The starting design is an antibody Fv directed against a DUF742 domain-containing protein from Streptomyces.

Target: MVRPYIRSGGRLAPSRPELRLETLVTSTARSTAGLDIEERTVVNLCRQSGALAVSEIAAHLEYDSTLVKILVSGLADSGHVNATTALPDHNLLERVLDGLRAL

Starting design: VH: EVQLQQSGPELEKPGASVKISCKASGYTSTRAMVNWVKQSNGKSLEWIGNILVVSDRTSYNQKFKGRATLTVDKSSSTAYMQLKSLTSEDSAVYYCARTQLGDVIKEYWGQGTTLTVSS VL: DIQMTQSPASLSASVGETVTITCRASKNVDILLAWYQQKQGKSPQLLVYNADNLAEGVPSRFSGSGSGTQFSLKINSLQPEDFGSYYCQHTFRLPLTFGGGTKLEIK

Modelled complex:
Amino acid sequence: MVRPYIRSGGRLAPSRPELRLETLVTSTARSTAGLDIEERTVVNLCRQSGALAVSEIAAHLEYDSTLVKILVSGLADSGHVNATTALPDHNLLERVLDGLRAL
Amino acid sequence: EVQLQQSGPELEKPGASVKISCKASGYTSTRAMVNWVKQSNGKSLEWIGNILVVSDRTSYNQKFKGRATLTVDKSSSTAYMQLKSLTSEDSAVYYCARTQLGDVIKEYWGQGTTLTVSS
Amino acid sequence: DIQMTQSPASLSASVGETVTITCRASKNVDILLAWYQQKQGKSPQLLVYNADNLAEGVPSRFSGSGSGTQFSLKINSLQPEDFGSYYCQHTFRLPLTFGGGTKLEIK
């Protein structure tokens, strides 16, 4: 088991504590140059899949949800992703639940 | 080693539907994305869409949205593409490609399924 | 949609030669470009991902380069098994479009 500190690049908590498992993450056009491997992996998944909930990212990559929140917070701060909590709809809720079931 | 086996050739009439299967054998991880690709006239490649196996999230090329439906059966490691309202322009070879996601990219392709749509 | 333009459309070369195939994107795709090889009668196979990373098992005579809108695939010391078609594809955003292909024929 990889400890969250190591995979988070030394970050212990998300810079955006308001992020939720249903928060939608979309990539921007910003270059991934300079990102570490976990950060690039998150951005590239979003580019090929469109918007993904935090729970979906965590489940598909087998990352802890706390780690994903840390990564997404940093990526949002650096302008590589947009992280927006929309009001849930039925399809979003089903995708979030599918991601949680896979954890 | 993962191997993908697609269902056999299909002959259909305009207006019909077809469902093509893509079965993965060997060790299969749920950390996978299945892309579907159309090849026309032995040359042109078009991305149809993909499905994330874990969450069943689908994304479609707008050209195929409303006609193509991608699904996965996790218990049998089989992905499906259904294409409805067929026309002669749908005559092509259809491929599935399974990409194991994560820090290292591994990608496997099925052998292709030939679809012929004629009156 | 981001359009991918490959050149040349076809190319003839002898065993042992070095060839280069190019791909241009209509918009910046960062380094998110893949190259595929398709031998006659077979499915496409991944050669290069993220512009310059060789897929597992791909001989080192293949190399990819480029970023932004201009990309190249280079094949050093062409071998008989290298003939076939080559396609680029961007993976920057949906839809994931392919180039028109380059047919490589061995003299």

Residues are numbered sequentially along each chain. HC and LC mark the binder's heavy and light chains, and unprefixed residues belong to the target. All structures and outcomes here are computed rather than measured, and real binding may differ.

The Fv sits across two target helices and their adjoining loops. HC M33, HC N50, LC T91 and LC L94 surround Q48, while HC R31, HC L52, HC V54 and HC L101 gather around H60. On the light-chain side, LC D30 hydrogen-bonds to S31 and T32, and LC L32 and LC F92 rest against R47.

## Candidate 1

The first replacements are HC A32->S / HC L101->F. HC A32, in CDR-H1, only grazes H60, while HC L101, in CDR-H3, lies against it. The pair is predicted to strengthen binding and becomes the incumbent.

HC F101 reaches L45 and Q48 as well as H60, whereas the serine stays marginal. LC F92 also gains a backbone hydrogen bond with R47. The ring may cover this patch more fully, but neither replacement can be credited alone.

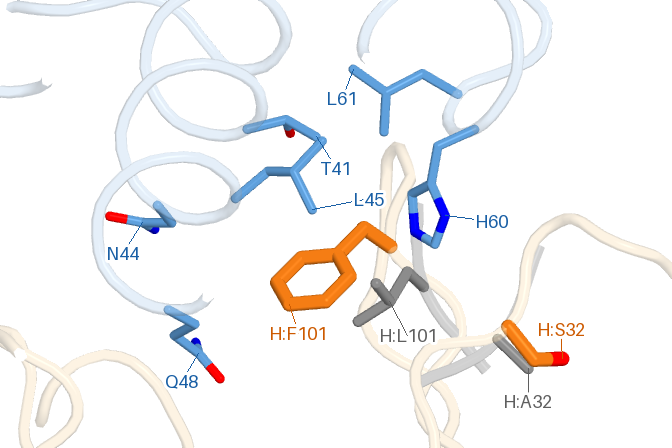
HC A32->S / HC L101->F near L45, Q48 and H60, with old side chains gray, new ones orange and target residues blue. Dashes in these pictures mark polar contacts in a single prediction; the text follows the consensus of the predictions, so the two can differ.

## Candidate 2

In HC S55->K / LC R93->S, the CDR-H2 serine hydrogen-bonds to E56 and touches R95, and the CDR-L3 arginine brushes R47. This candidate is far inferior by the score.

No reliable binding mode emerges. A long, positive lysine might sit poorly beside R95, though the light-chain change could also be responsible.

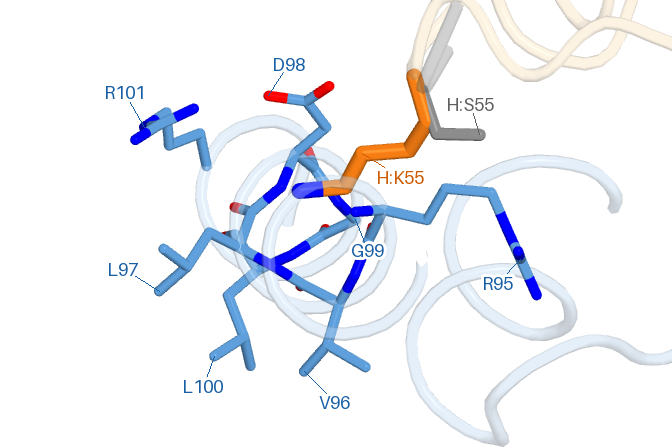
HC S55->K overlaid on the earlier pose, beside target residues R95 to R101.

## Candidate 3

LC D30->Y replaces the CDR-L1 aspartate that hydrogen-bonds to S31 and T32, including the T32 backbone. It is expected to reduce affinity sharply.

The Fv can no longer be placed with confidence. A bulky ring probably cannot reproduce the close bonds that a short carboxylate makes with this loop.

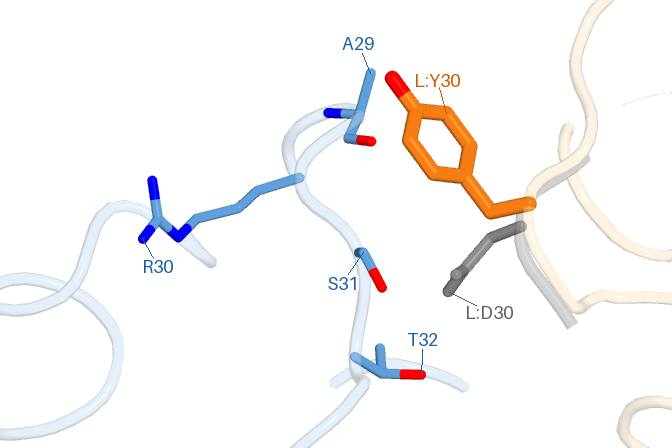
LC D30->Y overlaid on the earlier pose, beside A29, R30, S31 and T32.

## Candidate 4

HC N50->R / HC L52->F alters two CDR-H2 residues, one hydrogen-bonded to the Q48 backbone and the other resting on H60. The prediction is weaker binding.

The Fv adopts a different pose, with HC R50 against S49 and HC F52 against L45 and H60. The asparagine's bond is gone, and the two larger side chains may not fit the original arrangement.

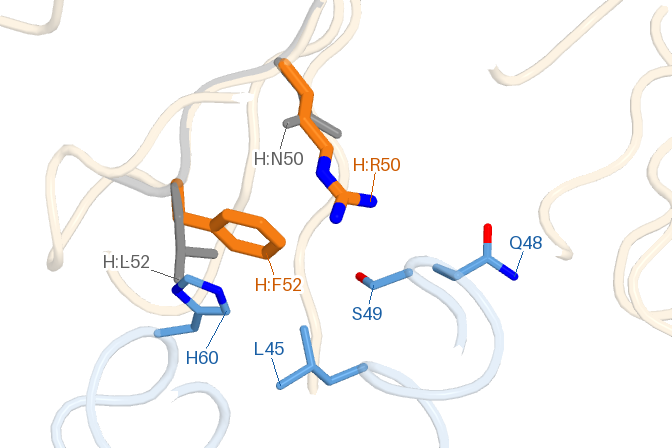
HC N50->R / HC L52->F near L45, Q48, S49 and H60, with the old binder overlaid on the new pose.

## Candidate 5

LC L96->F enlarges a CDR-L3 residue that makes only glancing contact with Q48. By the score, the result falls far below the incumbent.

The modelled placement is uncertain. This position typically lies near the junction of the two chains, where extra bulk could disturb the residues surrounding Q48.

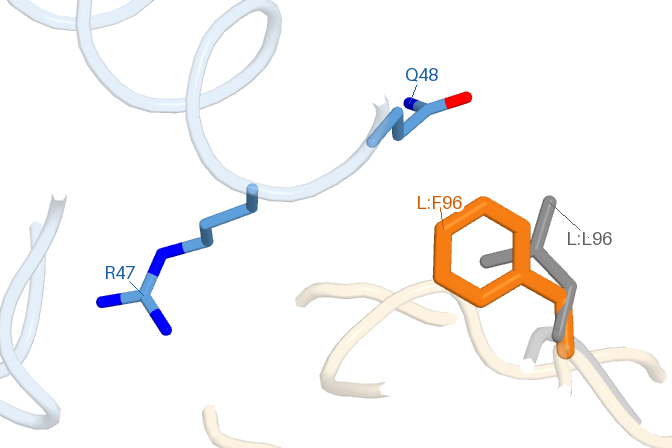
LC L96->F overlaid on the earlier pose, near R47 and Q48.

## Candidate 6

HC F101->T exchanges the ring lying on L45, Q48 and H60 for a small polar side chain. Predicted binding is essentially unchanged, and the incumbent stays.

The threonine merely skims T41, H60 and L61. HC D103 loses its contact with I37, and LC F92 its backbone bond with R47. These losses do not explain the even result, which suggests that the ring is dispensable.

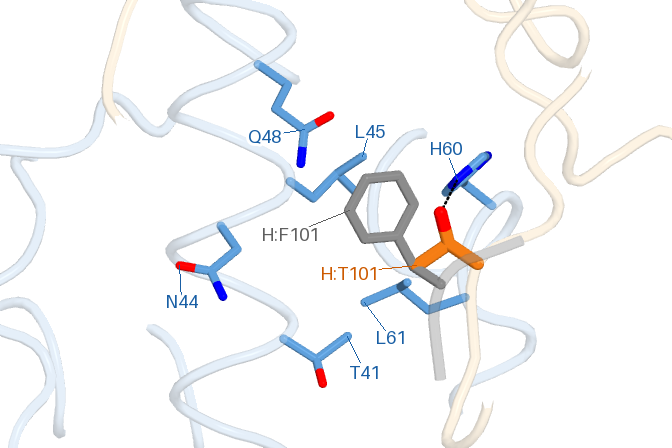
HC F101->T among T41, N44, L45, Q48, H60 and L61.

## Candidate 7

Next is HC D103->G / LC L94->M. The CDR-H3 aspartate touches I37 and lies near the similarly charged E38, while the CDR-L3 leucine leans on Q48. Together they are predicted to weaken binding greatly.

There is no dependable pose to inspect. Glycine may loosen CDR-H3, or methionine may fit Q48 less well, and this candidate cannot separate the two.

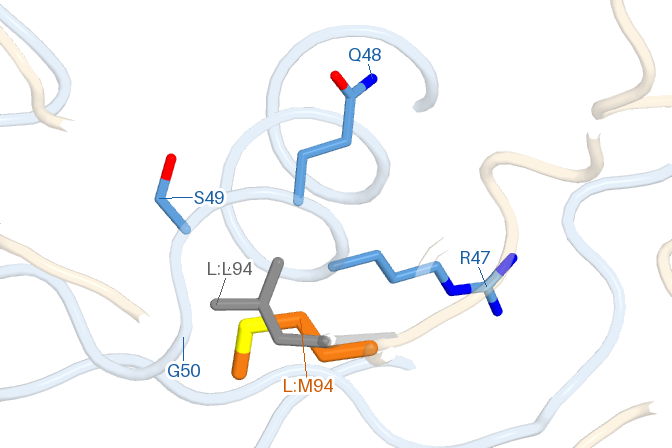
LC L94->M near R47, Q48, S49 and G50.

## Candidate 8

HC S59->D puts a carboxylate on a CDR-H2 position that scarcely reaches S49. The replacement is expected to enhance affinity and is carried forward.

HC D59 now meets S49 and hydrogen-bonds to the G50 backbone. HC R57 gives up its bond to the S49 backbone but settles against G50, and LC L94 gains contact with S49. Aspartate seems to have the reach and the acceptor atoms to engage this loop's exposed backbone.

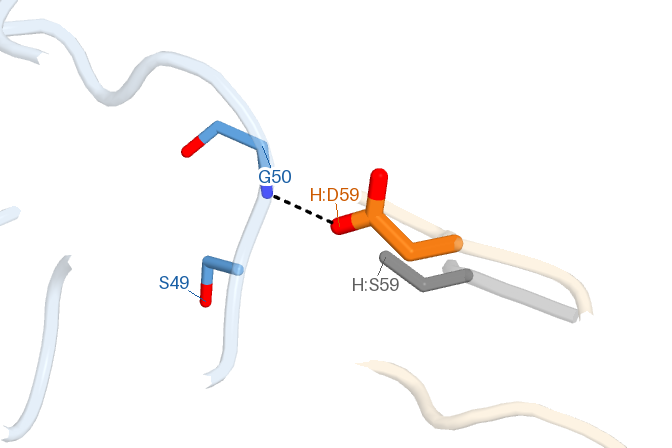
HC S59->D beside S49 and G50.

## Candidate 9

LC L94->S shrinks the leucine that now spans Q48 and S49. Modelled binding weakens drastically.

The complex has no well-defined arrangement. Serine is probably too small to cover these two residues, so the leucine's packing appears important even against a polar surface.

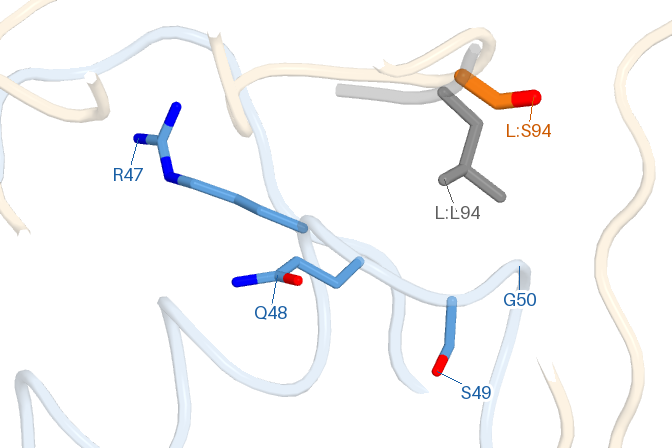
LC L94->S overlaid on the earlier pose, near R47, Q48, S49 and G50.

## Candidate 10

LC L32->N swaps a CDR-L1 leucine resting on R47 for an amide of similar size. This candidate is superior by the score and takes over as the incumbent.

LC N32 hydrogen-bonds to both N44 and R47. Around it, LC D30 forms a salt bridge with R47 and LC I31 reaches R40, while HC R31 gains contact with A59. The amide likely satisfies polar groups that leucine could only cover.

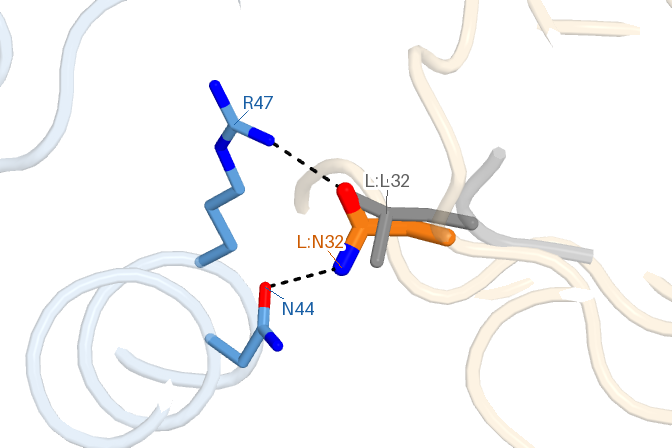
LC L32->N beside N44 and R47.

## Candidate 11

LC D30->E adds one methylene to the aspartate that bonds with S31, T32 and now R47. A large reduction in affinity is expected.

Glutamate keeps the salt bridge and bonds to the backbone of S31 and T32, but no longer to their side chains. Elsewhere, the HC R31 salt bridge with E62 and the HC D59 hydrogen bond to S49 disappear. Taken with the tyrosine result, this suggests that the site needs a short side chain and that charge alone is insufficient.

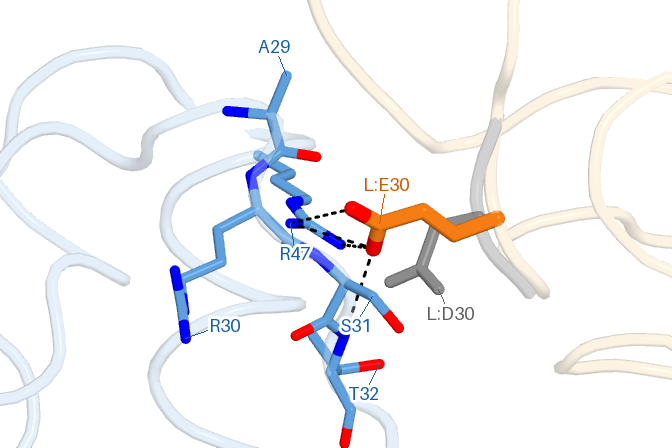
LC D30->E among A29, R30, S31, T32 and R47.

## Candidate 12

In HC S29->T / HC R57->D, the CDR-H1 serine hardly contacts E62, while the CDR-H2 arginine lies on G50 and hydrogen-bonds to the A51 backbone. The combination is predicted to weaken binding severely.

No trustworthy pose results. Aspartate lacks arginine's reach and donor groups and would add negative charge near E56, a plausible cause, although the threonine's part is unknown.

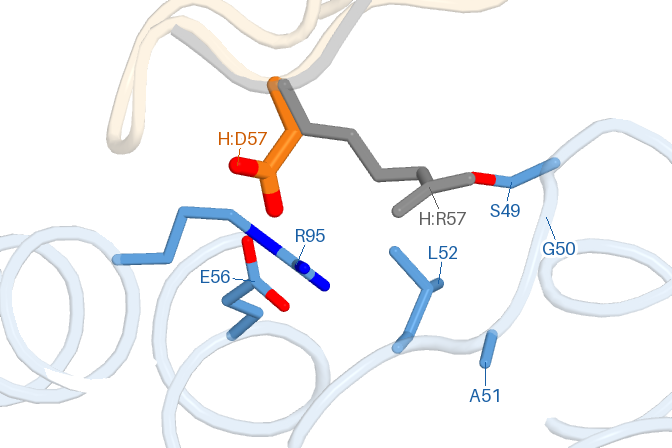
HC R57->D overlaid on the earlier pose, near S49, G50, A51, L52, E56 and R95.

## Candidate 13

LC L96->F returns, this time on the current incumbent, where the leucine still only skirts Q48. It is again far inferior by the score.

The ring does press against Q48, but HC R31 loses its contacts with A59, and HC D59 its hydrogen bond to S49. Added bulk here may shift the heavy chain, costing more than the local contact gains.

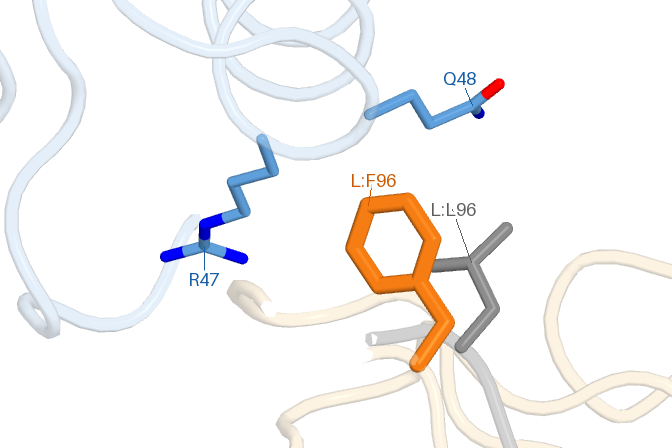
LC L96->F near R47 and Q48.

## Candidate 14

HC L52->A trims the CDR-H2 leucine lying against H60. Expected affinity drops steeply.

The Fv has no convincing placement, perhaps because alanine leaves a gap beside the histidine ring. Phenylalanine also fared poorly here, though only in combination with another replacement.

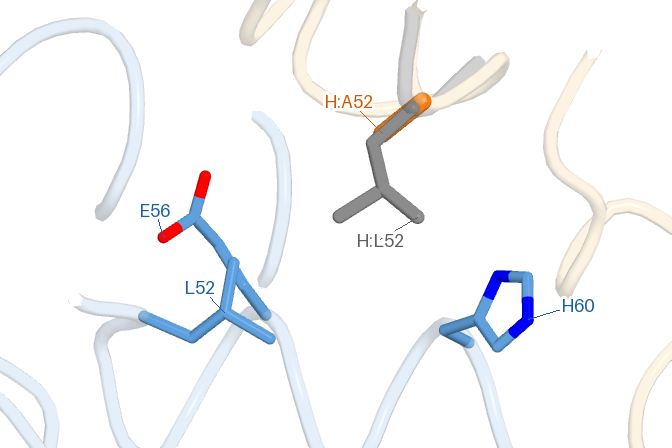
HC L52->A overlaid on the earlier pose, near target residues L52, E56 and H60.

## Candidate 15

HC D103->Y replaces the aspartate that touches I37, sits near E38 and now hydrogen-bonds to Y63. Expected affinity stays about level, so the incumbent is retained.

Tyrosine keeps the I37 contact and removes the charge opposing E38, but drops the Y63 bond. HC R31 also loses A59, and LC I31 loses R40. The relief and the losses may roughly cancel.

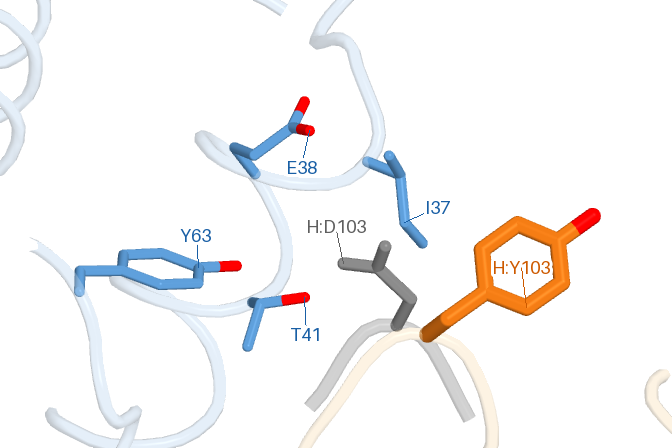
HC D103->Y among I37, E38, T41 and Y63.

## The resulting design

The best design overall is candidate 10, carrying HC A32->S / HC L101->F / HC S59->D / LC L32->N. It is far superior to the start by the score, and its interface is predicted with confidence.

Final design: VH: EVQLQQSGPELEKPGASVKISCKASGYTSTRSMVNWVKQSNGKSLEWIGNILVVSDRTDYNQKFKGRATLTVDKSSSTAYMQLKSLTSEDSAVYYCARTQFGDVIKEYWGQGTTLTVSS VL: DIQMTQSPASLSASVGETVTITCRASKNVDINLAWYQQKQGKSPQLLVYNADNLAEGVPSRFSGSGSGTQFSLKINSLQPEDFGSYYCQHTFRLPLTFGGGTKLEIK

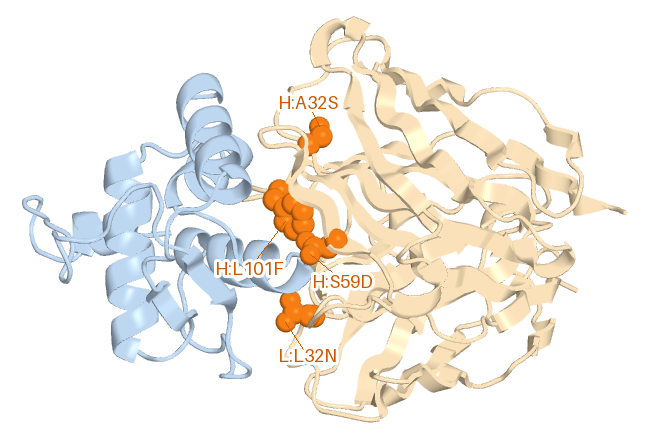
The final complex, with the target pale blue, the binder pale orange and side chains that differ from the start as orange spheres.

## What the target favors

The predictions favor short polar side chains against the target's exposed polar groups: LC D30 for S31, T32 and R47, LC N32 for N44 and R47, and HC D59 for S49 and G50. They also favor leucine packing, with HC L52 on H60 and LC L94 on Q48 and S49. HC N50, HC S55 and HC R57 supply hydrogen bonds that seem worth keeping, though each was replaced only as part of a pair.

CDR-H3 looks more tolerant, accepting phenylalanine or threonine at HC 101 and aspartate or tyrosine at HC 103. The changes to avoid, according to the predictions, are lengthening LC D30, enlarging LC L96, and shrinking HC L52 or LC L94.